# Mutations in a nanobody directed at a DUF3630 family protein

The nanobody covered a surface of a DUF3630 family protein made up of a helical face, the neighboring strands and the C-terminal tail. Charged and polar side chains lay among hydrophobic ones across this site.

Target sequence: MHFGLERYQLAPCSVVLSLSEFDFDRFPQWGEVLLAQLPATLIEAQLDGDLHSWLIDFEDCRLLLKAEHYSEAVWLEPIDPVQSQAVMDYLAQLFERGFHLVV

Starting nanobody: QVQLQESGGGLVQAGGSLRLSCAASGQTDGILTMGWFRQAPGKEREFVALIIVDDDSTYYADSVQGRFTISRDNAETTVYLQMNSLKPEDTAVYYCAALVQERGGSTRLRRYWGQGTQVTVSS

A model of the two together, with the target as the first chain:
Amino acid sequence: MHFGLERYQLAPCSVVLSLSEFDFDRFPQWGEVLLAQLPATLIEAQLDGDLHSWLIDFEDCRLLLKAEHYSEAVWLEPIDPVQSQAVMDYLAQLFERGFHLVV
Amino acid sequence: QVQLQESGGGLVQAGGSLRLSCAASGQTDGILTMGWFRQAPGKEREFVALIIVDDDSTYYADSVQGRFTISRDNAETTVYLQMNSLKPEDTAVYYCAALVQERGGSTRLRRYWGQGTQVTVSS
């Protein structure tokens, strides 16, 4: 599984990921592995219909990792964009280089 | 609801080995992942190892890669952590964890934790 950068938006702040293979039902497994390898901590996970929303802590910043079924979109957005700007810049660079989940 | 019970912790000399076990009970059909985390005194809980239930793929923290092995017994819904070449810095309370997809009005993912088992590595 490879993650890349599809788009980095500054307003509203988001890092949109490209995936080599999208499977909405398998997102919890991919997400768990992604968090282990960043690394990041899962605070809370919710699935509402066709949207996964995971509250995570990465580098002392609270972020939401989201996956939407019909658009097949996966993205990160910060709870506090001002305090999280450096972390979001780092994540955009990380995924622009490509992120491979190690098996 | 899922209950997790760890066992196998203890005191061991540096260079030694221990095997931890974690048995899951209750509504285990929704378990997506099982794994191990650890917490040393005064530190944050950190990831150790993870196994994906449906395909047995495994993942490890860099600090334990090559020394620890996670495995699973499908018949009993039990996960093991084989810890070899133990070092004093491996001293921690080790927690079993499971990520579970629960049925309900709104489908929820919930992380369950065991009570923890102490591992102490003496020099």

Residues were numbered sequentially along each chain, not by an antibody scheme. All structures were predicted, and each effect came from comparing computed interfaces rather than from measurement. Each round was judged against the parent sequence, the best design up to that point.

## Round 1: R to E at position 111

Binder R111, in CDR3, formed a salt bridge with target E32. Its mutation to E was of interest because predicted binding did not move, and the parent sequence was kept. E111 lay near the like charge of E32 but also rested against target L42, which may have offset the lost bridge.

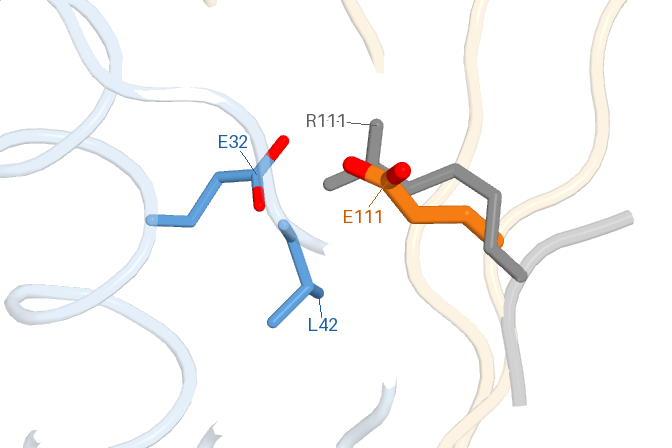
R to E at position 111 beside target E32 and L42, with the old side chain gray, the new one orange and target residues blue. These views use one predicted model apiece and draw its polar contacts as dashes; some don't hold up in repeat predictions, and the text doesn't count them.

## Round 2: R to V at position 108

Binder R108, in CDR3, only grazed target Q46. In the model, V at this position appeared to leave the nanobody a poorer binder. The variant could not be placed reliably on the target, a result that so slight a contact did not explain.

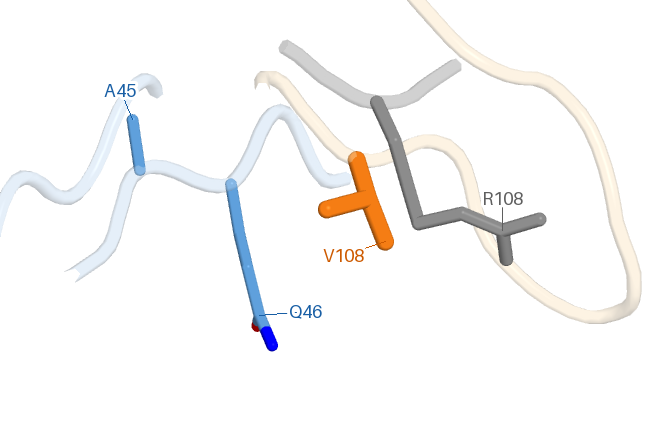
R to V at position 108, with target A45 and Q46.

## Round 3: I to H at position 52 and L to N at position 99

Binder I52 (CDR2) lay against target Q29, and L99 (CDR3) against target E32. When both mutations were examined together, predicted binding was greatly diminished. No dependable complex emerged. Polar groups may have spoiled the nonpolar packing against the helix, although the mutations were not separated.

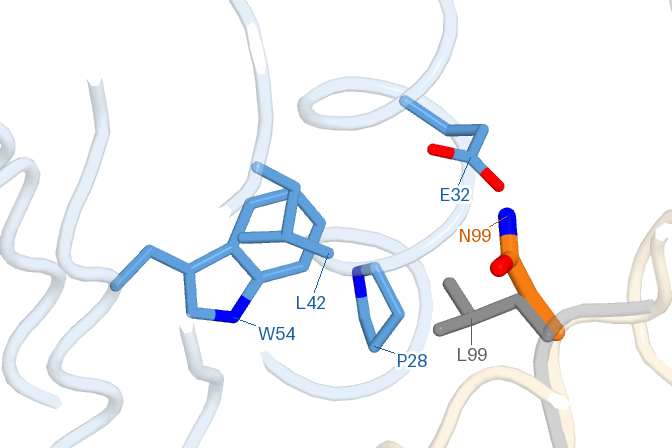
L to N at position 99, overlaid on the earlier design's pose, with target P28, E32, L42 and W54.

## Round 4: D to S at position 54

Binder D54, in CDR2, formed a salt bridge with target R26. The S form was predicted to perform worse than the parent sequence. S54 merely brushed target Q29, and a new bridge from binder R108 to target E44 did not compensate. The negative charge facing R26 therefore seemed useful.

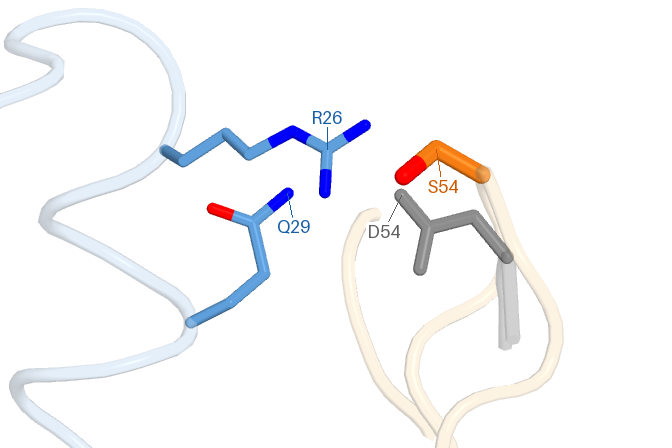
D to S at position 54, with target R26 and Q29.

## Round 5: I to L at position 52 and L to I at position 109

Binder I52 touched target Q29, while L109 (CDR3) sat against target P28, A45 and W54. The paired mutations raised predicted affinity, and this variant became the parent sequence. L52 reached target V33 as well as Q29. I109 lost W54 but kept P28 and A45, and its backbone hydrogen-bonded to that of A45. Either mutation could have improved the fit while preserving hydrophobic character.

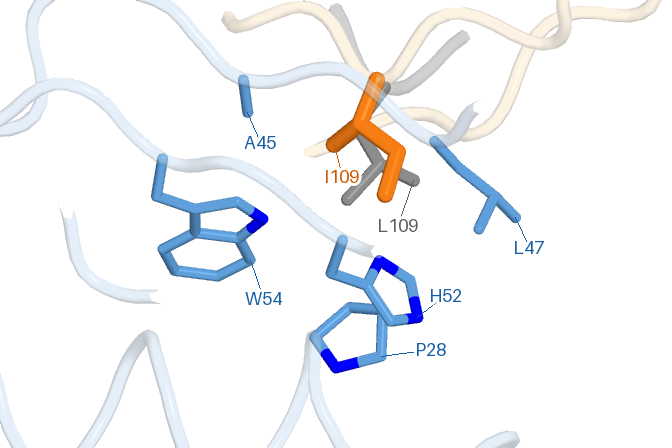
L to I at position 109, with target P28, A45, L47, H52 and W54.

## Round 6: L to Q at position 52 and I to W at position 109

Binder L52 contacted target Q29 and V33, and I109 contacted target P28 and A45. The pair was notable because it impaired predicted binding, so it was dropped. Q52 hydrogen-bonded to target R26 but left V33. W109 extended to target Q46, L47 and H52, while binder L99 lost target W54. Polarity at position 52 or excess bulk at 109 may have outweighed the added contacts.

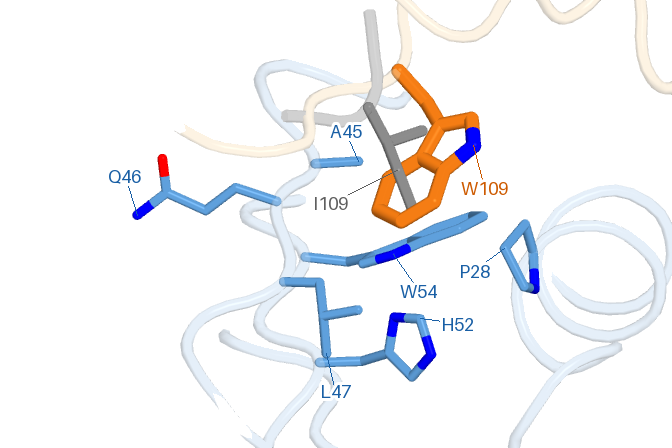
I to W at position 109, with target P28, A45, Q46, L47, H52 and W54.

## Round 7: L to K at position 99

Binder L99 was nestled against target E32 and W54. With K there, the modelled nanobody appeared far worse at binding, and its position on the target was uncertain. Although E32 offered an opposite charge, the site probably needed leucine's nonpolar shape more than an ion pair.

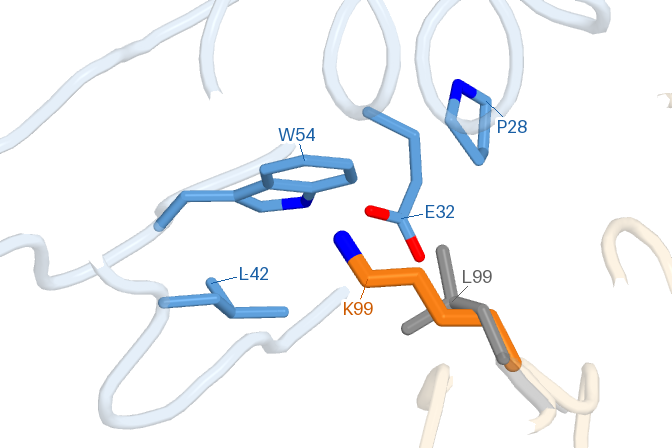
L to K at position 99, overlaid on the earlier design's pose, with target P28, E32, L42 and W54.

## Round 8: L to D at position 52 and R to N at position 111

Binder L52 lay on target Q29 and V33, and R111 paired with target E32. These mutations were examined jointly, and computed binding was sharply reduced. No reliable arrangement was found. A carboxylate beside V33 was a plausible cause, but N111 could also have contributed.

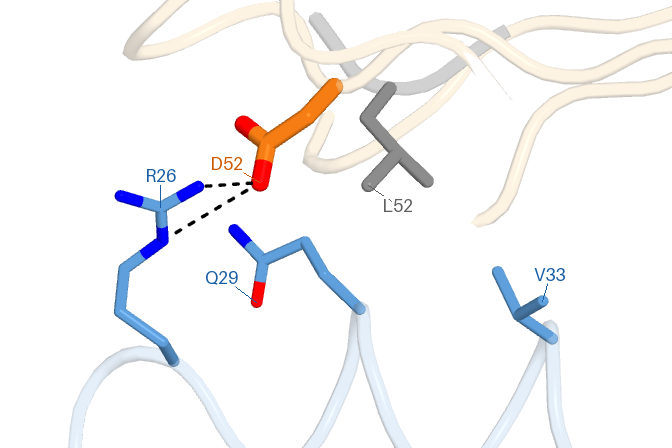
L to D at position 52, with target R26, Q29 and V33.

## Round 9: T to K at position 33

Binder T33, in CDR1, touched target Q29 and E32 and hydrogen-bonded to the latter. The K form fell far below the parent sequence in predicted binding and gave no trustworthy complex. A long side chain probably could not fit so close to the helix, despite its complementary charge.

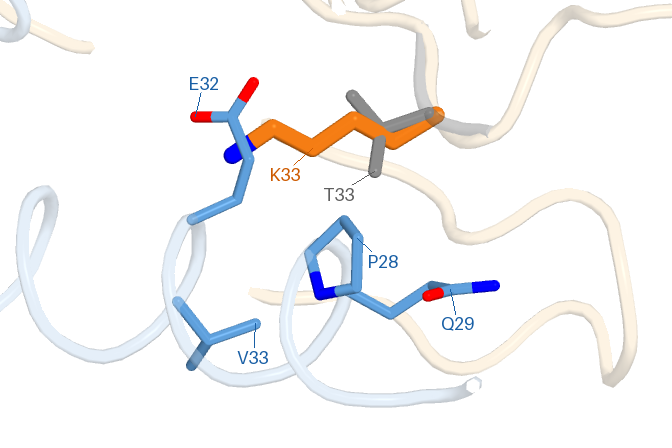
T to K at position 33, overlaid on the earlier design's pose, with target P28, Q29, E32 and V33.

## Round 10: I to T at position 109 and R to I at position 111

Binder I109 rested on target P28 and A45, and R111 bridged to target E32. Together, the mutations lowered predicted affinity severely. The model could not settle on a binding mode. The smaller, more polar T109 may have underfilled its hydrophobic site, though its effect could not be distinguished from that of I111.

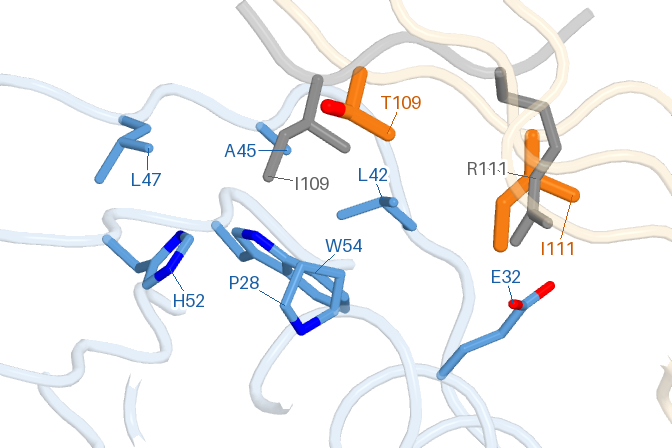
I to T at position 109 and R to I at position 111, with target P28, E32, L42, A45, L47, H52 and W54.

## Round 11: L to V at position 32

Binder L32, in CDR1, leaned on target P28. The mutation to V merited attention because it left predicted binding about the same, and the parent sequence stood. V32 touched target Q29 instead, apparently exchanging one contact for a comparable one.

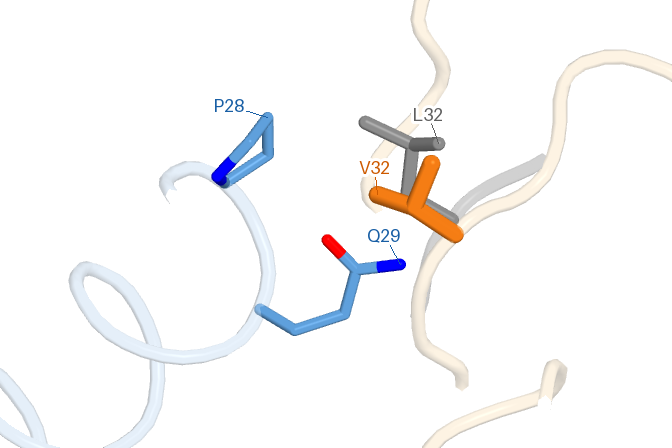
L to V at position 32, with target P28 and Q29.

## Round 12: L to V at position 99

Binder L99 still contacted target E32 and W54. In the model, V appeared to make the nanobody a much poorer binder. No credible placement resulted. Since valine is also nonpolar, the position seemed to require leucine's reach and shape as well as its hydrophobicity.

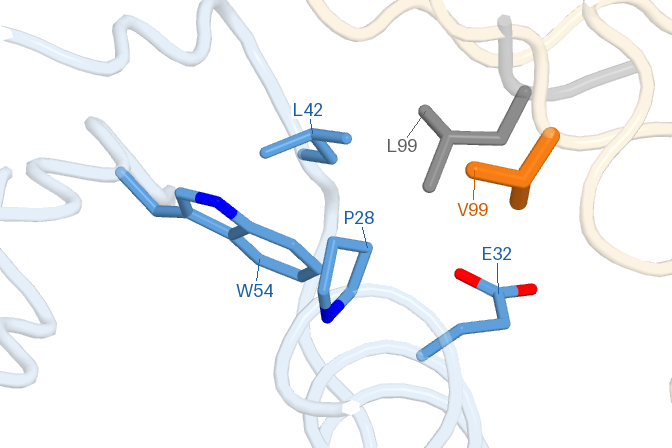
L to V at position 99, with target P28, E32, L42 and W54.

## Round 13: T to L at position 33

The mutation examined here replaced binder T33, which touched target Q29 and hydrogen-bonded to target E32, with L. Predicted binding was diminished. L33 still touched E32 but lost the hydrogen bond and Q29, while binder L50 and L99 lost target E32 and W54, respectively. As with lysine, the larger side chain may have disturbed a close fit.

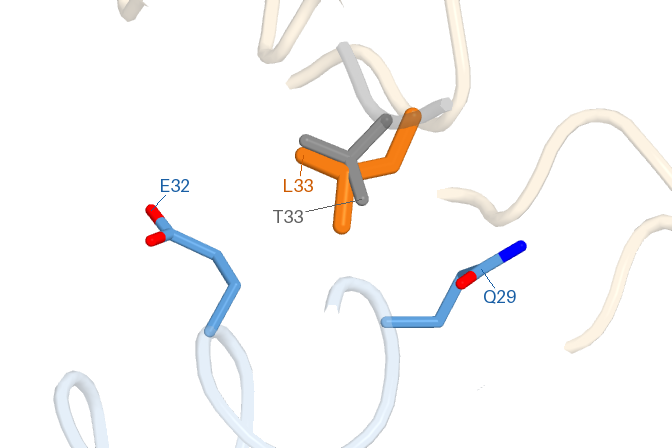
T to L at position 33, with target Q29 and E32.

## Round 14: S to R at position 106 and I to F at position 109

Binder S106, in CDR3, hydrogen-bonded to target Q46 and D48, and I109 lay against target P28 and A45. The double mutant was predicted to perform far better than the parent sequence and replaced it.

R106 kept the bond to Q46 and formed a salt bridge with D48. F109 retained the earlier contacts and added target H52. Elsewhere, binder F47 reached target Q37, and binder Y59 and Q65 made new contacts with the target's tail. Charge pairing and fuller aromatic packing were both plausible contributors, but neither mutation was tested alone.

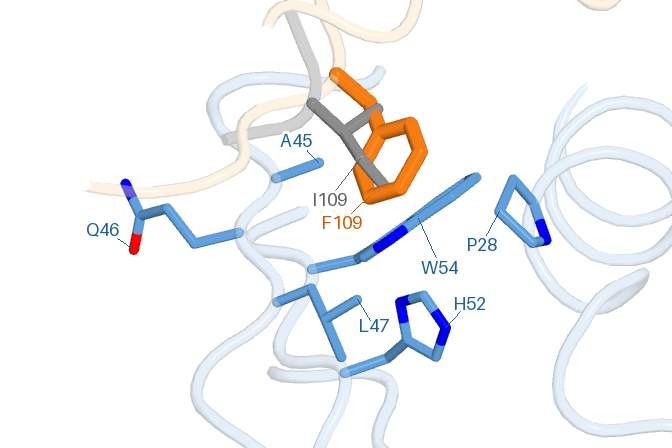
I to F at position 109, with target P28, A45, Q46, L47, H52 and W54.

## Round 15: R to T at position 108

Binder R108 made only glancing contact with target A45 and Q46. Mutation to T kept predicted affinity essentially unchanged and was not carried forward. T108 was similarly peripheral. Its polarity or the altered parent sequence might have explained why it was tolerated when valine was not.

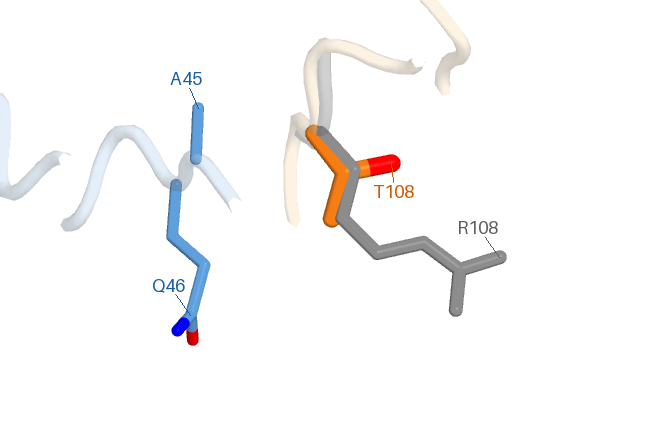
R to T at position 108, with target A45 and Q46.

## Round 16: L to Y at position 52

Binder L52 rested against target Q29. The mutation to Y was informative because it greatly impaired predicted binding. The complex could not be modelled with confidence. This single mutation suggested that the site lacked room for a large ring, in keeping with a preference for medium aliphatic residues.

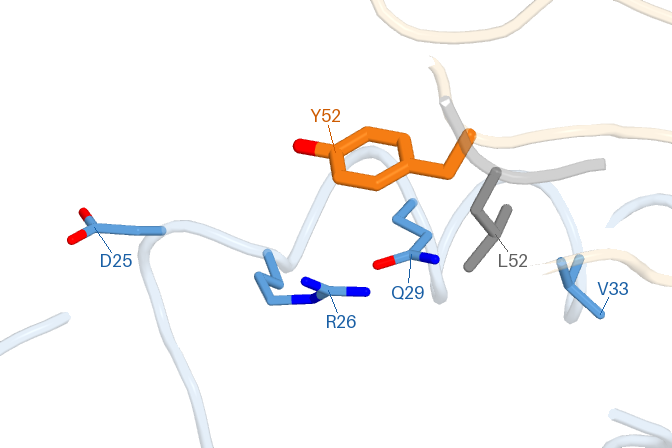
L to Y at position 52, with target D25, R26, Q29 and V33.

## Round 17: R to E at position 111

Binder R111 still formed its salt bridge with target E32. In this modelled background, E appeared to make the nanobody a better binder, and the variant became the parent sequence. E111 lay against target E32 and L42. Binder L32 gained target Q29, while binder T33 lost its hydrogen bond to E32. With like charges adjacent, these contacts did not readily explain the gain. The neutral result in round 1 suggested that it depended on the intervening mutations.

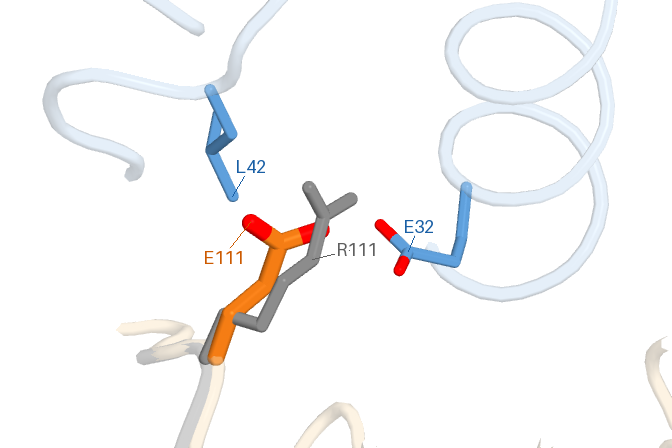
R to E at position 111, with target E32 and L42.

## Round 18: T to V at position 107

Binder T107, in CDR3, touched target L47 and shared a backbone hydrogen bond with it. When V was examined there, predicted binding was largely unaffected, and T was retained. The similarly shaped V107 preserved both interactions, implying that the hydroxyl was dispensable.

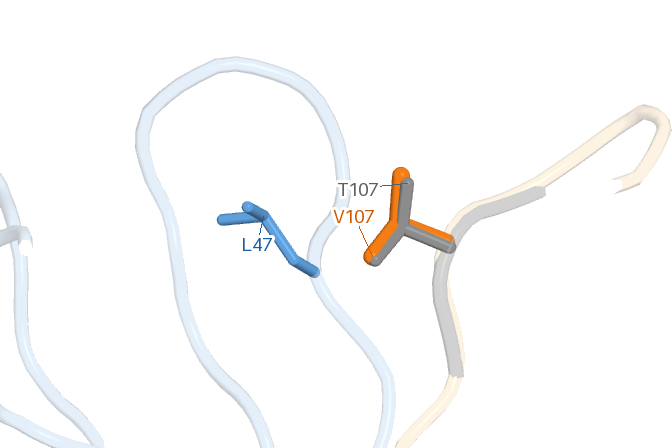
T to V at position 107, with target L47.

## Round 19: R to A at position 108 and E to G at position 111

Binder R108 now bridged to target E44 and hydrogen-bonded to target Q46, while E111 contacted target E32 and L42. The double mutant was predicted to perform far worse than the parent sequence. A108 touched target Q46 and L47 and made a backbone bond to target A45, but the E44 bridge was gone. G111 held no stable contact, and binder R106 lost its bond to Q46. Either truncation could have loosened CDR3.

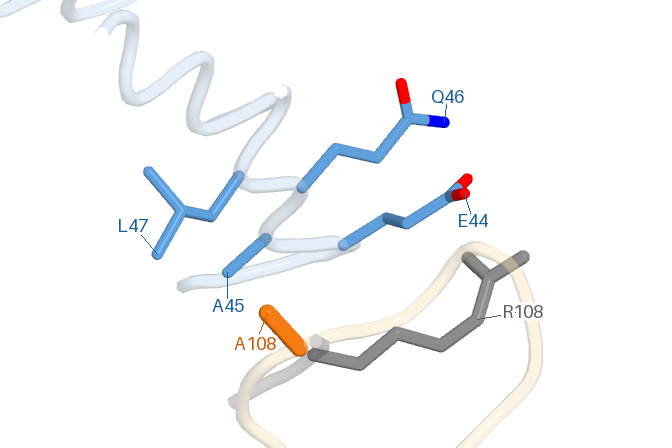
R to A at position 108, with target E44, A45, Q46 and L47.

## The resulting design

The best design came from round 17. It carried I to L at position 52, S to R at position 106, L to F at position 109 and R to E at position 111. Its interface was modelled confidently, and its predicted binding far exceeded that of the starting nanobody.

Final nanobody: QVQLQESGGGLVQAGGSLRLSCAASGQTDGILTMGWFRQAPGKEREFVALILVDDDSTYYADSVQGRFTISRDNAETTVYLQMNSLKPEDTAVYYCAALVQERGGRTRFREYWGQGTQVTVSS

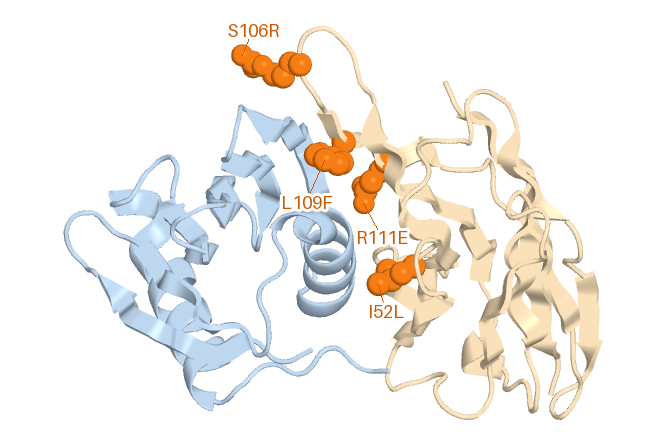
The final complex, with the target pale blue, the binder pale orange and side chains that differ from the start as orange spheres.

## What the predictions favored

Against the target helix, the predictions favored compact T at binder position 33, a medium aliphatic residue at 52 and L at 99. Acidic D54 and D55 faced target R26, although only D54 was tested.

Along the target strand, CDR3 made backbone bonds to A45 and L47. The favored combination placed R106 opposite target D48 and F109 against target P28, A45 and H52. Position 111 did best with E, lying against target L42. Binder positions 32 and 107 tolerated valine, and 108 tolerated threonine in one background.

The mutations to avoid were longer side chains at binder position 33, replacement of L99, tyrosine at 52, valine at 108 and loss of the charge at 54. Polar residues at 52 and truncation of both 108 and 111 were also disfavored, but only in paired mutations. Near target E32, fit appeared to matter more than opposite charge.